# Shaping a nanobody against a gamma-glutamylcyclotransferase

Target, a gamma-glutamylcyclotransferase from Mycobacteriaceae: MTIDRLFVYGTLMPGQCRWPALAPWIVGSPIPDSVVGELFDTGYGWPAMVVRPGEPIAGFTILLAAGSLSAALDALDEIEGTDKGLFQRIPVTTTLGSRAWIYQWASATAQFTKIGSWGAAP

Starting nanobody: QVQLVESGGGLVQAGGSLRLSCAASGFTGDIFGMGWYRQAPGKEREFVAAILISTGKTYYADSVKGRFTISRDNAKNTVYLQMNSLKPEDTAVYYCAVLERDRYNSPDYKLYWGQGTQVTVSS

Predicted structure:
């Protein structure tokens, strides 16, 4: 099964500082959606989400173009520091029922402040 | 001022070749990736090829694999698209895209598009 959607909840959302890195790969408009988990403000200028029992965290589900899917995921993995252990790309089912990739935080959260949503989340 | 200067487009017969160039200058951050997109009349812009600068890894749309090659000049911020075995279906405006990453403080990214260069493949 090929996952061609990405759920974004932080700096990759429309209008956020990393959006320009995602925008070339998308098809159509971002869809307001949510994923259940816990969201934290890292204090470094970006949020960290962990997928686990918690609250619906607002964001967008993005369709990635099939012809460039591997390019998009490789670029995003580098941007999100997956090889450095910052974020981990995992599959989820969103509350609207989409199978999507999400970049969840791959490390401790005890030093971060729990928040309900990031910036211009829907 | 960031500038993207595209060149190499034109009219060519089916089966022929063209080489597109895109020279990028004037950025204050690091180039993260460079690539080519194309848009035919009445169609959405579509991905053609890209190179990620950190790894040198290249990517191609299925429709151009084996015929097109993206490459980069090691000494310059210039990306090339060698287009071989051209087909009428390759007719489009070709756009250079450059993704810049802020070097210093912020994980901010900026996306730049060239003005486009016309490629027309006659049968």
């Amino acid at each position: 099964m090929t996952i061609d959607r990405l759920f974004v909840y932080g700096t990759l959302m429309p209008g956020q500082c990393r959006w320009p890195a995602l925008a070339p790969w998308i098809v159509g408009s971002p869809i307001p959606d949510s994923v259940v988990g816990e969201l934290f403000d890292t204090g470094y200028g970006w949020p960290a989400m962990v997928v686990r029992p918690g609250e619906p965290i607002a964001g967008f589900t993005i369709l990635l173009a099939a012809g460039s899917l591997s390019a998009a995921l490789d670029a995003l993995d580098e941007i999100e520091g997956t090889d450095k252990g910052l974020f981990q790309r995992i599959p989820v089912t969103t509350t609207l029922g989409s199978r999507a990739w999400i970049y969840q935080w791959a490390s401790a959260t005890a030093q971060f402040t729990k928040i309900g949503s990031w910036g211009a989340a829907p | 001022q960031v500038q993207l200067v595209e060149s190499g487009g034109g009219l060519v017969q089916a089966g022929g070749s063209l080489r597109l160039s895109c020279a990028a200058s004037g950025f204050t951050g690091d180039i993260f990736g460079m690539g080519w997109y194309r848009q035919a009349p009445g169609k959405e812009r579509e991905f053609v090829a890209a190179i990620l600068i950190s790894t040198g890894k290249t990517y191609y749309a299925d429709s151009v694999k084996g015929r097109f090659t993206i490459s980069r000049d090691n000494a310059k911020n210039t990306v090339y698209l060698q287009m071989n075995s051209l087909k009428p279906e390759d007719t489009a405006v070709y756009y250079c895209a450059v993704l810049e990453r802020d070097r210093y403080n912020s994980p901010d990214y900026k996306l730049y598009w060239g003005q486009g260069t016309q490629v027309t493949v006659s049968s």

The site has two parts. The nanobody's CDR3 meets target loop residues C17 and R18 and helical P20, A21 and P24. CDR1 and CDR2 face a helix bearing A71, A75, I79 and the acidic D74 and E78.

Every structure and effect on binding here is a model's prediction, not a measurement. Numbering is sequential along each chain, not by antibody convention. Each candidate changes the template, the best nanobody so far.

## 1. F32->I, D108->N, L111->Y

Would you call this trio a gain or a loss for binding?

Result: A large predicted loss. In the template, F32 rests against target A75, E78 and I79, D108 against C17, and L111 against P24. The candidate cannot be placed reliably, and no single change can be blamed.

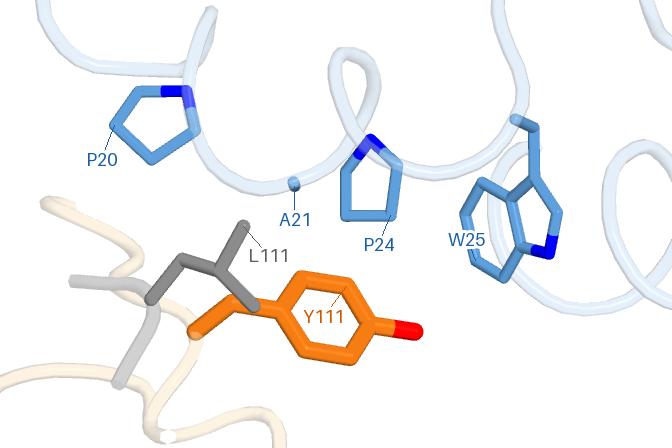
L111->Y near target P20, A21, P24 and W25, with the old side chain gray, the new orange and the target blue. Each close-up shows one of several predicted models, with close polar atoms joined by dashes; the discussion ignores those that don't recur across predictions.

## 2. Y109->F

Does this CDR3 change strengthen the nanobody's hold?

Result: No, predicted binding stays roughly level. Either ring lies against target R18, A21 and I79, and the backbone hydrogen bond to C17 survives, so the hydroxyl seems dispensable. The template keeps Y109.

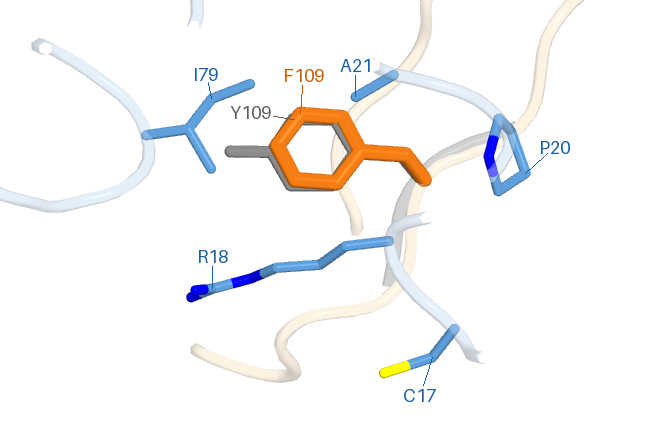
Y109->F beside target C17, R18, A21 and I79.

## 3. L52->R

What's the binding verdict on this CDR2 change?

Result: Unfavorable, with weaker predicted binding. Arginine trades leucine's contacts with target D74 and A75 for a salt bridge to E78. Meanwhile, nanobody S54 loses its hydrogen bond to E78, and F32 leaves A75. In this setting, the charge pair apparently fails to repay those losses.

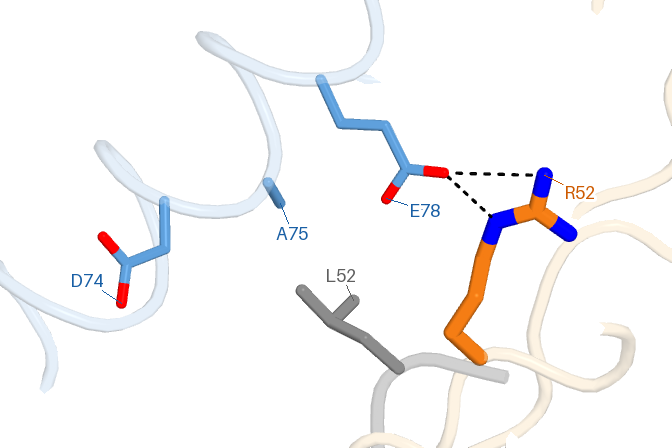
L52->R beside target D74, A75 and E78.

## 4. L52->R, Y59->A, L99->R

Does binding go down after these changes?

Result: Yes, it is predicted to fall sharply, with no dependable binding position. Alanine removes a ring that covers target S70, A71 and D74, and arginine at 99 puts charge where leucine meets nonpolar P20 and A21. Either could add to the cost of L52->R.

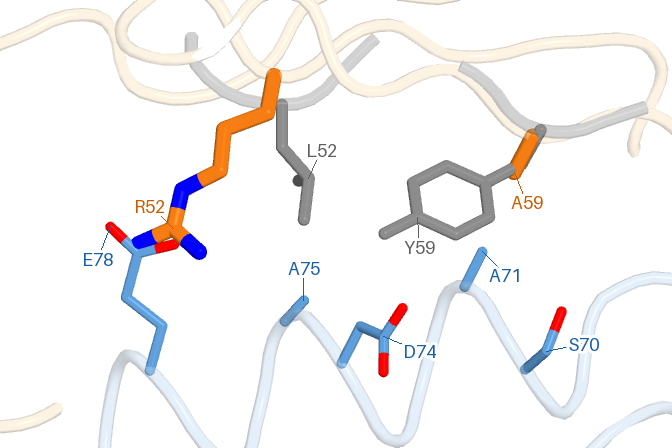
L52->R and Y59->A laid onto the template's pose, near target A71, D74, A75 and E78.

## 5. L52->W, S54->Y, Y59->F

Are these CDR2 aromatics a gain or a loss?

Result: A predicted loss. W52 touches target A75 but not D74, Y54 gives up serine's hydrogen bond to E78, and F59 lacks the hydroxyl that bonds to D74. Nanobody K57 also loses its salt bridge to D74. Together, the changes seem to deprive the acidic helix of polar partners.

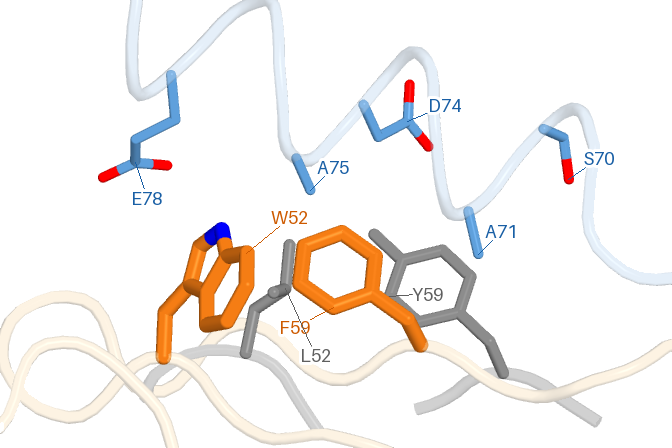
Y59->F and L52->W along target A71, D74, A75 and E78.

## 6. Y59->K, P107->I, K110->W

Do these changes tighten the hold?

Result: No, modelled binding gets much weaker. K59 forms a salt bridge with target D74 but loses tyrosine's contact with S70. I107 reaches beyond R18 to C17, G45 and W46, while W110, like lysine, only grazes P20. Losing the ring at 59 may outweigh the new contacts, though this candidate cannot separate the effects.

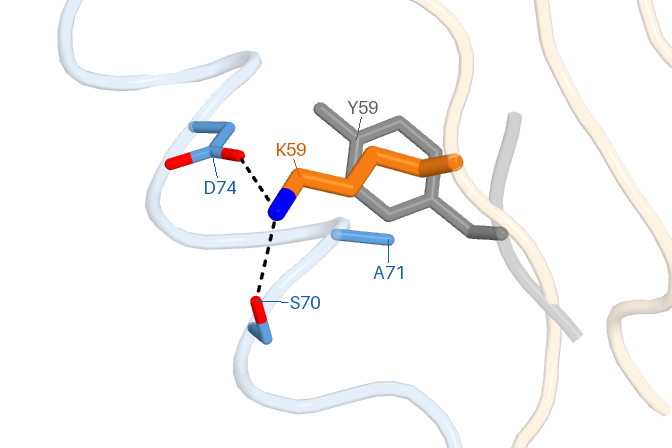
Y59->K beside target S70, A71 and D74.

## 7. L52->N, S54->Y, Y109->H

What's the verdict on this combination?

Result: Unfavorable, with far weaker predicted binding and no trustworthy placement. More polar side chains replace the leucine against target A75 and the tyrosine against A21 and I79, while the serine that bonds to E78 becomes bulky. Any of these might contribute.

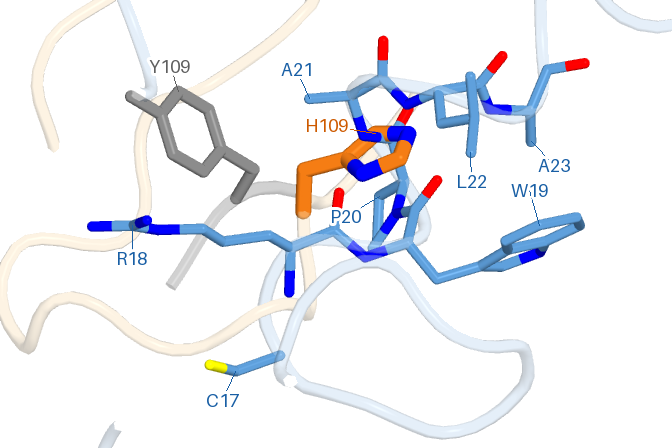
Y109->H laid onto the template's pose, near target C17, R18, P20 and A21.

## 8. S54->H

Does binding drop with histidine here?

Result: Yes, steeply, in the prediction. Serine hydrogen-bonds to target E78, whereas histidine merely brushes it. Nanobody F32 and L52 lose contacts too, and Y37 loses its hydrogen bond to the backbone of target P24. A ring at 54 may unsettle the wider fit.

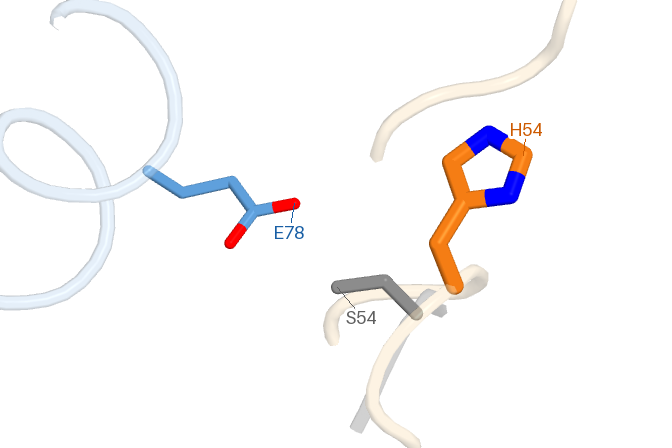
S54->H beside target E78.

## 9. L111->P

Is proline here a gain or a loss?

Result: A large predicted loss, leaving the binding position uncertain. Leucine provides a nonpolar contact with target P24. Proline has less reach and constrains the backbone, so it may both remove that contact and distort CDR3.

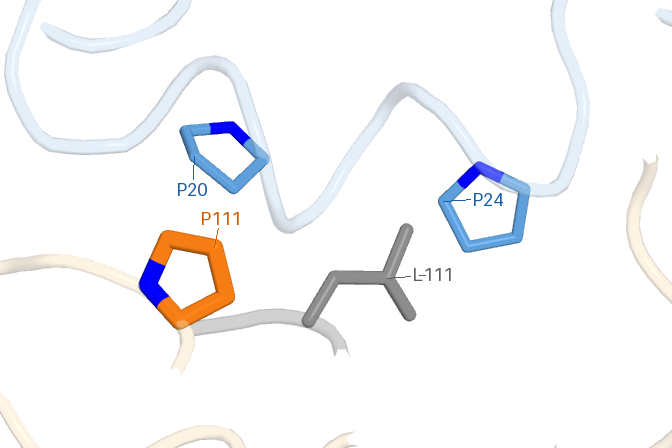
L111->P near target P20 and P24.

## 10. Y59->S

Does serine strengthen the hold?

Result: No, computed binding is far weaker, and the candidate has no reliable placement. Tyrosine spans target S70, A71 and D74 and hydrogen-bonds to D74. Serine retains a hydroxyl but probably cannot match the ring's reach or surface.

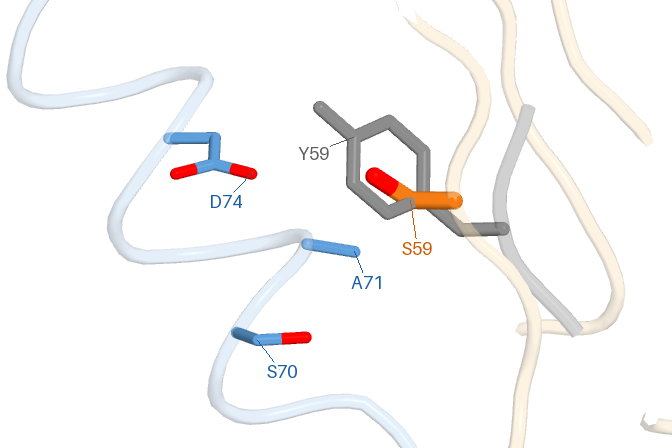
Y59->S near target S70, A71 and D74.

## 11. P107->I

What's the verdict on this CDR3 change by itself?

Result: Favorable, with stronger predicted binding. Proline touches only target R18, while isoleucine also reaches C17, G45 and W46. Its branched, nonpolar side chain probably fills space between these loops. This suggests that candidate 6 suffers from its other changes. P107->I joins the template.

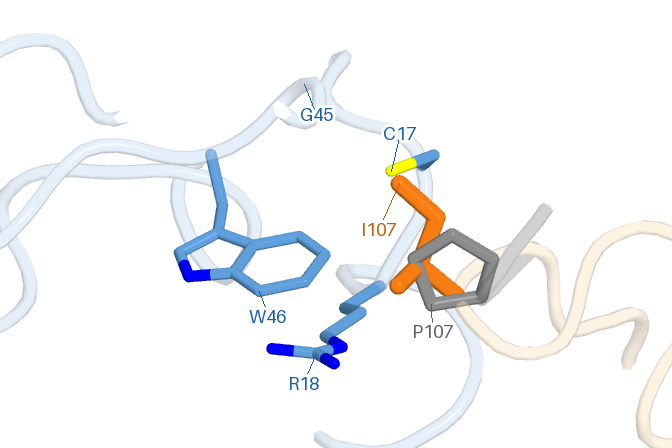
P107->I among target C17, R18, G45 and W46.

## 12. Y109->F

With I107 in place, does this change lower binding?

Result: No, it stays about level in the model. The contacts with target R18, A21 and I79 persist, as does the backbone bond to C17. Again the ring seems to matter more than its hydroxyl. Y109 stays.

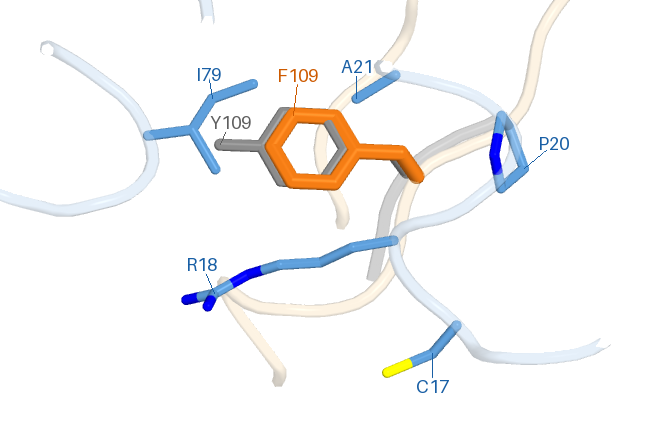
Y109->F beside target C17, R18, A21 and I79.

## 13. K110->P

Would you expect a gain or a loss here?

Result: A large predicted loss. Lysine only skims target P20, so little direct contact is at stake. However, neighboring Y109 loses its backbone hydrogen bond to target C17, suggesting that proline bends CDR3 out of alignment.

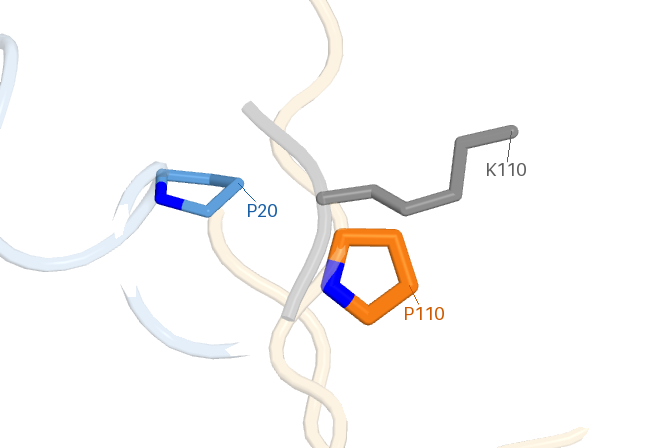
K110->P near target P20.

## 14. G33->R

Does this CDR1 change strengthen binding?

Result: No, it is predicted to be much weaker, with no credible placement. Glycine makes no lasting target contact, so lost contacts cannot explain this. Arginine may fit poorly among the template's surrounding side chains.

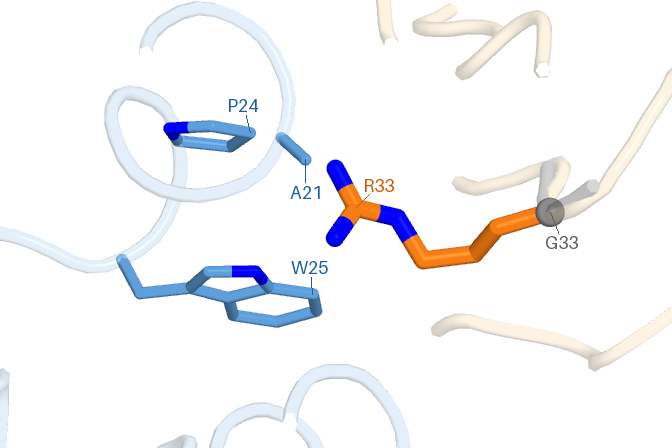
G33->R laid onto the template's pose, near target A21, P24 and W25.

## 15. G33->R, L52->R, D108->S

What's the verdict on these changes together?

Result: Favorable, with stronger predicted binding, and all three join the template. R52 exchanges leucine's contacts for a salt bridge to target E78, R33 lightly touches A75, E78 and I79, and S108, like aspartate, grazes C17. Nanobody Y59 gains contact with A75 and a hydrogen bond to E78, and D62 gains a backbone bond to target G67. F32 leaves A75 and E78, and Y37 loses its bond to P24.

Each arginine fares poorly alone, and D108->S is never tested alone. The group may settle differently against the acidic helix, but the contacts do not reveal which change enables this.

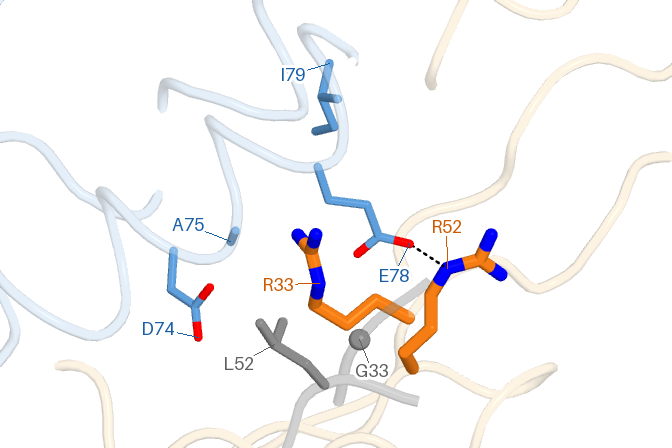
L52->R and G33->R beside target D74, A75, E78 and I79.

## What the predictions favor

The best design carries G33->R, L52->R, P107->I and D108->S, and is predicted to bind far better than the start.

Final nanobody: QVQLVESGGGLVQAGGSLRLSCAASGFTGDIFRMGWYRQAPGKEREFVAAIRISTGKTYYADSVKGRFTISRDNAKNTVYLQMNSLKPEDTAVYYCAVLERDRYNSISYKLYWGQGTQVTVSS

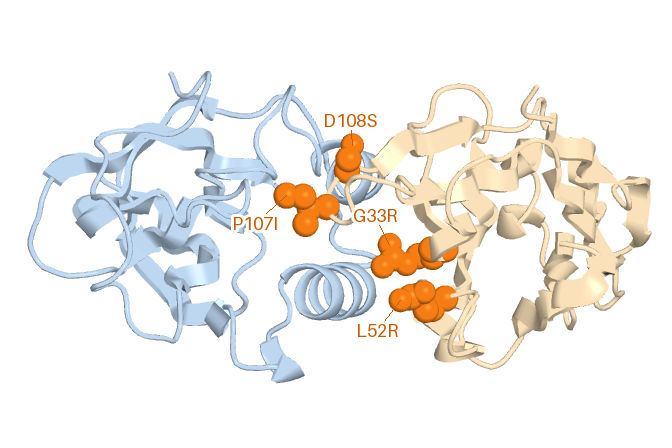
The final complex, target pale blue and nanobody pale orange, with changed side chains as orange spheres.

Along the target's acidic helix, the predictions favor polar partners beside nonpolar contact. Nanobody K57 pairs with D74 and R52 with E78, while Y59 lies along the helix and F32 touches I79. The arginines at 33 and 52 are favored only in the combination that includes S108.

In CDR3, they favor isoleucine at 107 reaching target W46, and tyrosine or phenylalanine at 109 with its backbone bonded to C17. The leucines at 99 and 111 cover target P20, A21 and P24, supported by framework Y37 and W113 at P24 and F47 at W25.

They disfavor rings at nanobody position 54, shrinking Y59, proline at 110 or 111, and introducing either arginine on its own.